The target is a UPF0033 domain-containing protein from Piscirickettsiaceae, possibly just one domain of it.

Target sequence: MTPTDNTDQNANPLFVDARGLKCPMPVIKLQQAIRQLKNGSEIASKTSRDTCQIIMACTDAGAPKDIESWCRVNRHTFLGCEPADDGYQCRIEVTL

The binder is a nanobody, numbered sequentially along its chain.

Starting sequence: EVQLVESGGGLVQAGGSLRLSCVASGIGANVDNMAWYRQPPGNERDWVATILGGFLLYADSVKGRFTVSRDNAKNTLYLQMNSLEPEDTATYYCWDINRDIWGQGTLVTVSS

Predicted structure:
């Protein structure tokens, strides 16, 4: 197992806490977080657009499917969703 | 400032159809990221449907009966409600998710 090619996945990820929230709120919180990243991302000072990773904690069993589908429609990369102590942690890569 | 105004509510018999409108007005108004909620009499607001850009979600209780659409040229969000049931009786609100503003609501009464 390659333990560590996680450079994009670990670099400065934004954490979004949607635990306890039901549909549609996890997807709404994800969209809002991305909008805030884009509005504040004058930190993307390079000549090309940067990407950012988001780790989303959620407890609603439907949230991973909703997040994956929303990412596909909005052309963000859904990297996966894994069980966690409180539910799930989903990882998304966003082009800014 | 952006304002939202719902319309199209009224009395309809069970099995019937109704189309609600939510018009967004003001500088910068759009209907890109919106939701429909409803508040049955004496109860809390319940989620009905959400549009986030091109992505649509519906509550299980309305799936297959309700359809969200929009006309961006008119800054108008629609909720087409088919096969209405008495349990759909509520005041229906639109919500601008990014601005966190709500309309005044439009009352839908479904009689048996």
């Amino acid at each position: 197992m390659t333990p560590t090619d996680n450079t994009d996945q670990n670099a400065n990820p934004l954490f979004v806490d949607a635990r306890g929230l039901k549909c549609p709120m996890p997807v709404i919180k994800l969209q809002q977080a991305i909008r805030q990243l884009k509005n504040g991302s004058e930190i993307a000072s390079k000549t090309s657009r940067d990407t950012c990773q988001i780790i989303m904690a959620c407890t609603d069993a439907g949230a991973p499917k909703d997040i994956e589908s929303w990412c596909r429609v909005n052309r963000h990369t859904f990297l996966g969703c894994e069980p966690a102590d409180d539910g799930y942690q989903c990882r998304i890569e966003v082009t800014l | 400032e952006v304002q939202l105004v719902e319309s199209g509510g009224g009395l309809v018999q069970a099995g019937g159809s109704l189309r609600l409108s939510c018009v967004a007005s003001g500088i910068g108004a759009n209907v890109d990221n919106m939701a429909w909620y409803r508040q049955p009499p004496g109860n809390e607001r319940d989620w009905v449907a959400t549009i986030l850009g091109g992505f649509l979600l519906y509550a299980d209780s309305v799936k297959g009966r309700f359809t969200v659409s929009r006309d961006n040229a008119k800054n108008t969000l629609y909720l087409q409600m088919n096969s209405l049931e008495p349990e759909d009786t509520a005041t229906y609100y639109c919500w601008d998710i990014n601005r966190d503003i709500w309309g005044q609501g439009t009352l839908v009464t479904v009689s048996s």

The site is mostly helical, with nonpolar target residues V27, I28, W70 and V73, polar ones such as Q31, Q32, R35 and D66, and a loop carrying C23 and P24. All structures here are computed, so every effect on binding is a prediction, not a measurement. Each design is built on, and compared with, the best design so far.

## Design 1

Q: Binder T50, in CDR2, rests against target I28. What does T50N do?

A: Predicted affinity decreases sharply, and no reliable pose emerges. Asparagine probably suits the nonpolar I28 less than threonine's methyl group does.

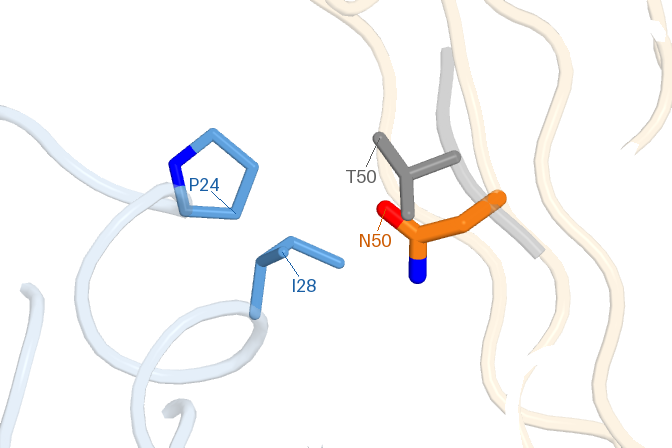
T50N near target P24 and I28, with the old side chain gray, the new one orange and target residues blue. Throughout, dashed lines are the polar contacts of just the one model drawn; the text counts only contacts that most of the models share.

## Design 2

Q: Binder L52, in CDR2, contacts target V27, I28, Q31 and W70. How does L52T fare?

A: It is predicted to destabilize the complex greatly, leaving the pose uncertain. Threonine may be too small and polar for this largely hydrophobic patch.

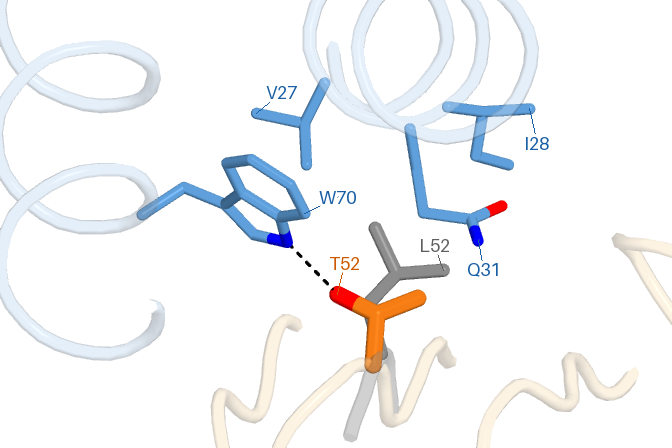
L52T with target V27, I28, Q31 and W70.

## Design 3

Q: Binder I97, in CDR3, touches target I28 and Q32, with a backbone hydrogen bond to Q32. What follows from I97F?

A: Predicted affinity increases, and the swap is kept. F97 retains the I28 contact and the hydrogen bond but no longer packs against Q32, while binder F55 loses target V27. The ring may cover I28 better, though the contacts alone do not explain the gain.

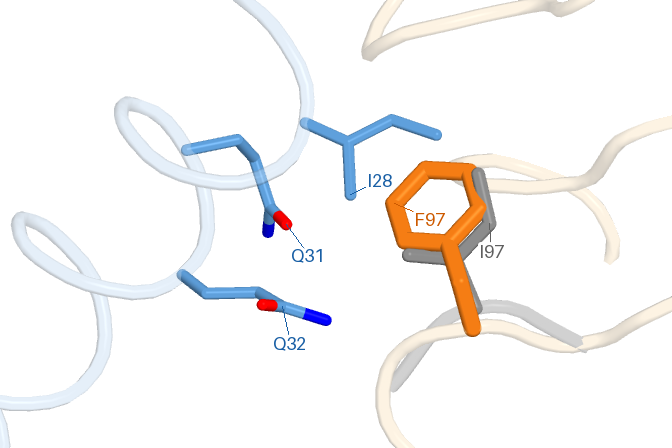
I97F with target I28, Q31 and Q32.

## Design 4

Q: Binder N98, in CDR3, hydrogen-bonds to target Q31 and lies against R35. What about N98D?

A: Predicted affinity barely changes, so N98 stays. D98 forms a salt bridge with target R35, and binder N33 takes over bonding to Q31. Binder T50 shifts from target I28 to P24, and binder L52 loses a backbone hydrogen bond to target W70. Gains and losses seem to cancel.

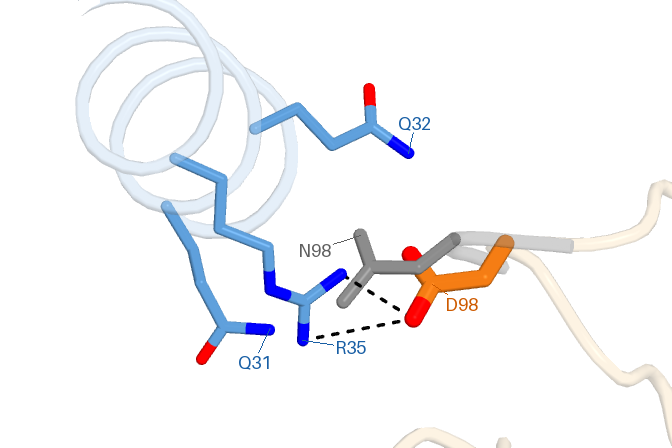
N98D with target Q31, Q32 and R35.

## Design 5

Q: Binder N33, in CDR1, touches target Q31, and binder F55, in CDR2, touches target S69, W70 and V73. What does N33I+F55V do?

A: Predicted affinity decreases steeply, with no dependable pose. Losing a polar neighbor for Q31 or a ring beside W70 could be responsible, but the swaps cannot be separated.

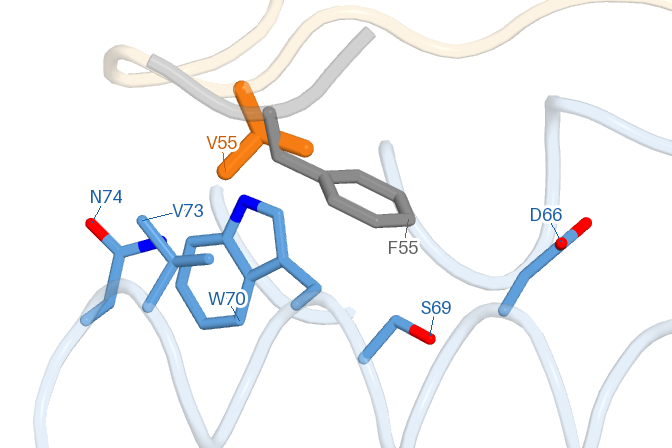
F55V with target D66, S69, W70, V73 and N74.

## Design 6

Q: Binder L52 meets target V27, I28, Q31 and W70, and its backbone hydrogen-bonds to W70. How does L52I compare?

A: This swap is predicted to stabilize the complex and is carried forward. I52 keeps those contacts, and binder T50 gains target P24. Isoleucine branches nearer the backbone, which may improve the fit while preserving leucine's size and hydrophobicity.

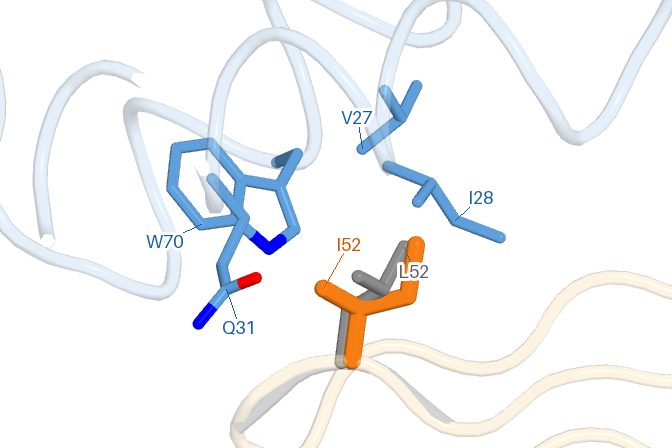
L52I with target V27, I28, Q31 and W70.

## Design 7

Q: Binder F97 lies on target I28 and makes a backbone hydrogen bond to Q32. With binder I52 in place, what does F97I do?

A: Predicted affinity decreases. I97 still touches I28, but the hydrogen bond disappears. Binder T50 also loses target P24, and I52 stops packing against target V27 and W70, suggesting that the ring helps seat CDR2.

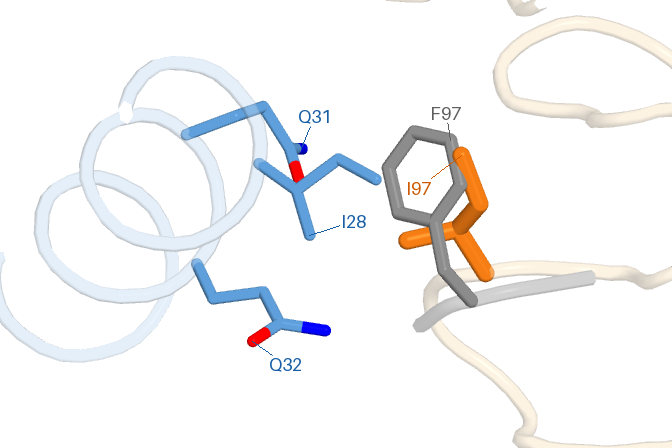
F97I with target I28, Q31 and Q32.

## Design 8

Q: Binder L57, in CDR2, contacts target C23, P24 and D66, while binder F97 contacts target I28 and Q32. What comes of L57I+F97N?

A: The pair is predicted to destabilize the complex severely, and the pose is unresolved. Altered branching beside P24, lost nonpolar cover on I28, or both could be the cause.

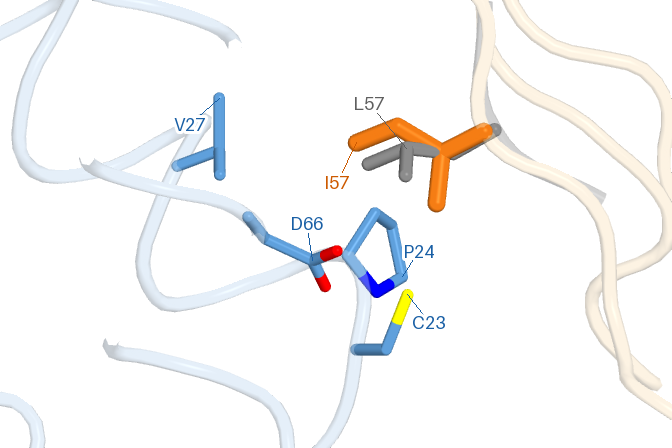
L57I with target C23, P24, V27 and D66.

## Design 9

Q: Binder F55 sits against target S69 and W70. What happens with F55Y?

A: Predicted affinity holds about level, and F55 stays. Y55 keeps both contacts and adds target V73. The shared ring probably does the work, with the hydroxyl merely tolerated.

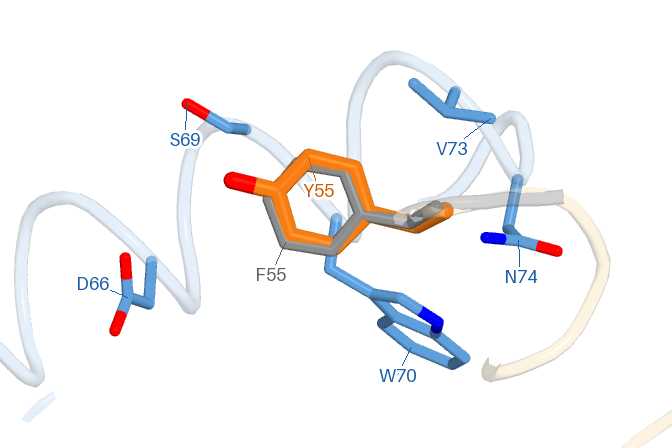
F55Y with target D66, S69, W70, V73 and N74.

## Design 10

Q: Binder L57 touches target C23, P24 and D66. How does L57F fare?

A: There is a large decrease in predicted affinity. F57 keeps C23 and D66 but trades P24 for target V27. A rigid ring may be unable to settle against the loop.

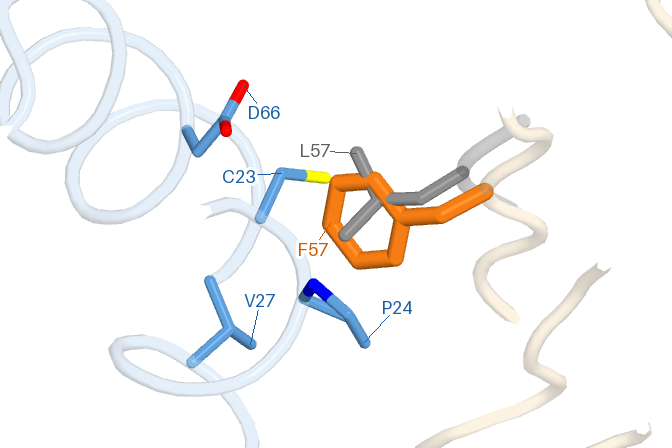
L57F with target C23, P24, V27 and D66.

## Design 11

Q: Binder I52 nestles among target V27, I28, Q31 and W70. What does I52Y do?

A: It is predicted to destabilize the complex greatly, and no trustworthy pose results. Tyrosine is probably too bulky for a space that suits leucine and isoleucine.

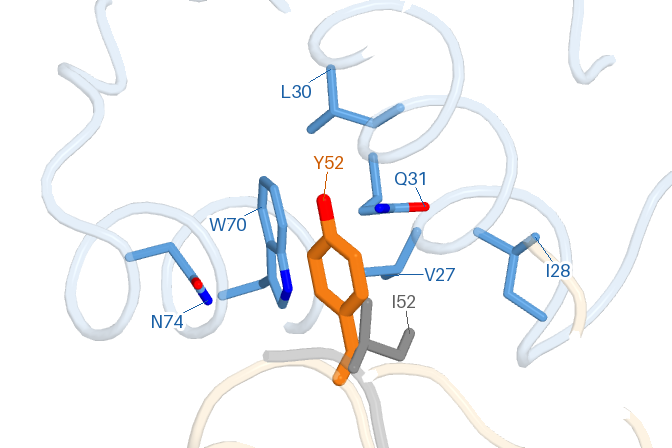
I52Y, laid onto the earlier design's pose, with target V27, I28, L30, Q31, W70 and N74.

## Design 12

Q: Binder N98 hydrogen-bonds to target Q31 and touches R35. What is the effect of N98L?

A: Predicted affinity decreases. L98 still touches R35, but its side chain cannot hydrogen-bond. Although binder N33 bonds to Q31 instead, binder T50 loses target I28 and binder F97 loses its bond to target Q32. Since aspartate is tolerated here, polarity seems to matter.

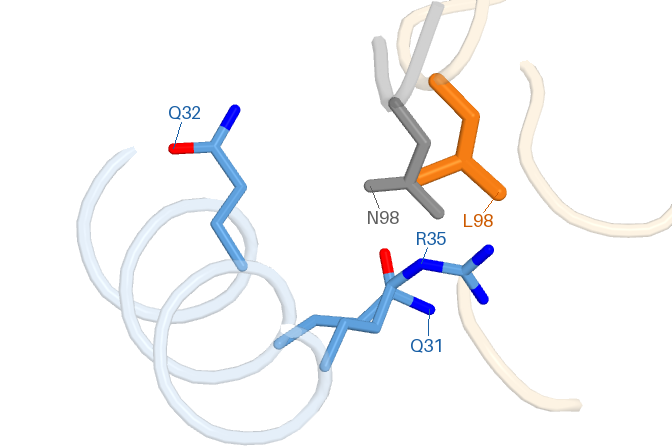
N98L with target Q31, Q32 and R35.

## Design 13

Q: Binder L57 lies beside target C23, P24 and D66. What follows from L57N?

A: Predicted affinity decreases sharply, and the model cannot place the binder reliably. Asparagine is near leucine in size, so the likely loss is nonpolar packing against C23 and P24.

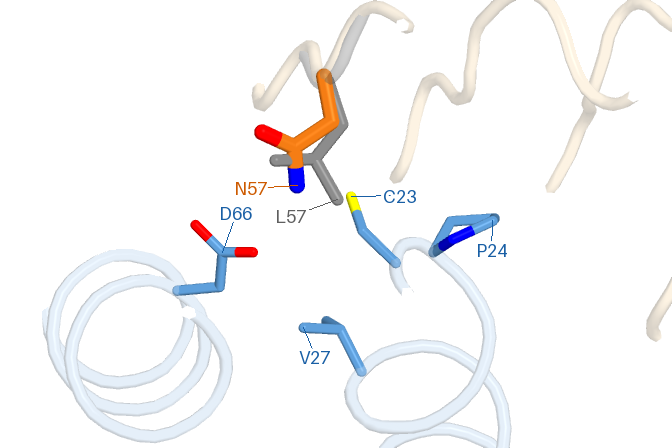
L57N, laid onto the earlier design's pose, with target C23, P24, V27 and D66.

## Design 14

Q: Binder F55 contacts target S69 and W70, and binder L57 contacts target C23, P24 and D66. What does F55Y+L57F do?

A: Together they are predicted to destabilize the complex, though less than L57F alone. Y55 again adds target V73, and F57 again trades P24 for target V27. Given the single swaps, F57 is the likely cause, and Y55 may soften the loss.

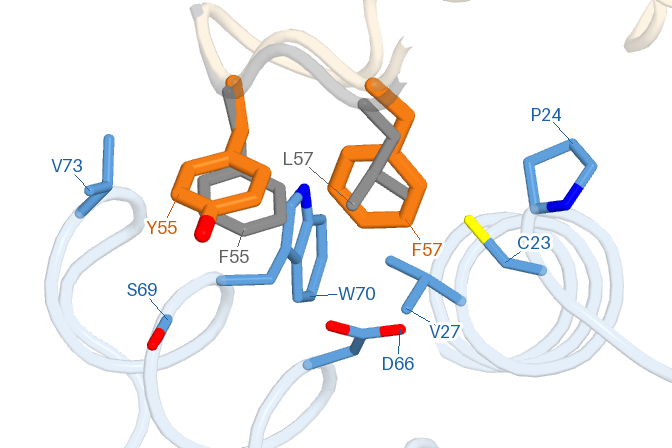
F55Y+L57F with target C23, P24, V27, D66, S69, W70 and V73.

## Design 15

Q: Binder G53, in CDR2, only grazes target V73 and N74, while binder L57 meets target C23, P24 and D66. How does G53T+L57M fare?

A: Predicted affinity increases, and both swaps are kept. T53 packs against N74 and makes a backbone hydrogen bond to it. M57 reaches target V27 while keeping leucine's contacts, and binder N98 gains a hydrogen bond to target Q32. Threonine may fill a gap, and flexible methionine may fit where a ring does not, but neither swap is tested alone.

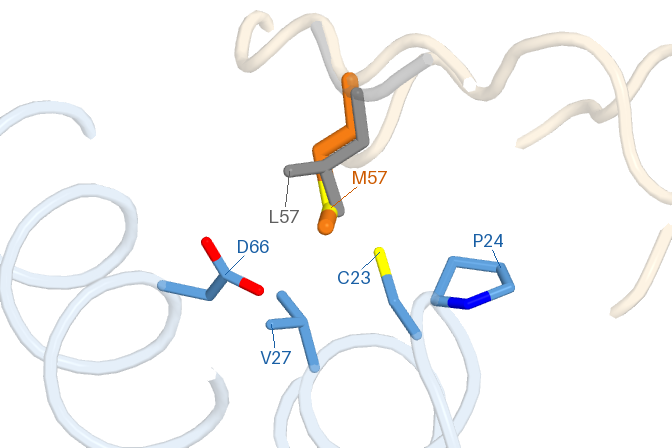
L57M with target C23, P24, V27 and D66.

## Design 16

Q: Binder F55 rests on target S69 and W70. What does F55N do?

A: The swap is predicted to destabilize the complex. N55 keeps only W70, and binder N98 loses its hydrogen bond to target Q32. A small amide probably covers this helix less well than a ring.

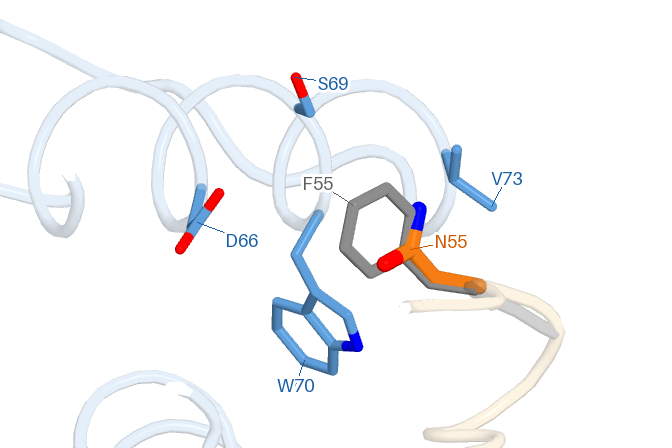
F55N with target D66, S69, W70 and V73.

## What this target wants

The best overall is design 15, carrying L52I+G53T+L57M+I97F. Its predicted affinity is far above the starting design's, and its interface is modeled with confidence.

Final sequence: EVQLVESGGGLVQAGGSLRLSCVASGIGANVDNMAWYRQPPGNERDWVATIITGFLMYADSVKGRFTVSRDNAKNTLYLQMNSLEPEDTATYYCWDFNRDIWGQGTLVTVSS

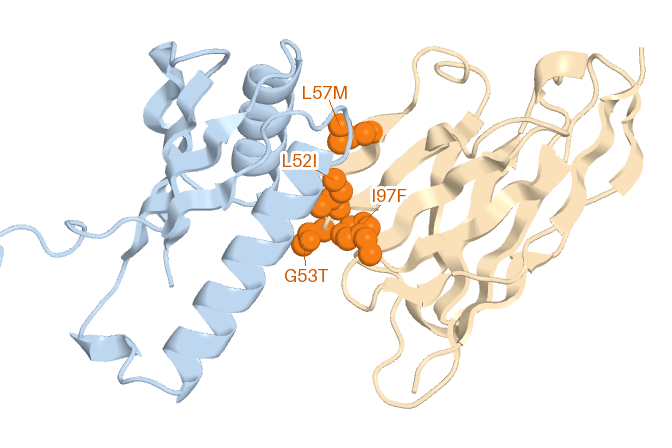
The final complex, with the target pale blue, the binder pale orange and side chains that differ from the start as orange spheres.

The predictions favor a closely fitted, mostly nonpolar CDR2. Binder position 52 needs a medium aliphatic side chain, preferably isoleucine, against target V27, I28 and W70. Position 55 suits phenylalanine or tyrosine over target S69 and W70. Position 57 suits leucine or methionine against target C23 and P24, although methionine is supported only together with binder T53, which meets target N74. Binder T50 covers target P24 and I28.

In CDR3, the predictions favor phenylalanine at 97 on target I28, and asparagine or aspartate at 98 near target Q31 and R35. Binder W47 on target C23 and P24, and binder W95 on target M25, also line the interface but are never varied.

The models argue against asparagine at binder positions 50, 55 and 57, threonine or tyrosine at 52, phenylalanine at 57 and leucine at 98.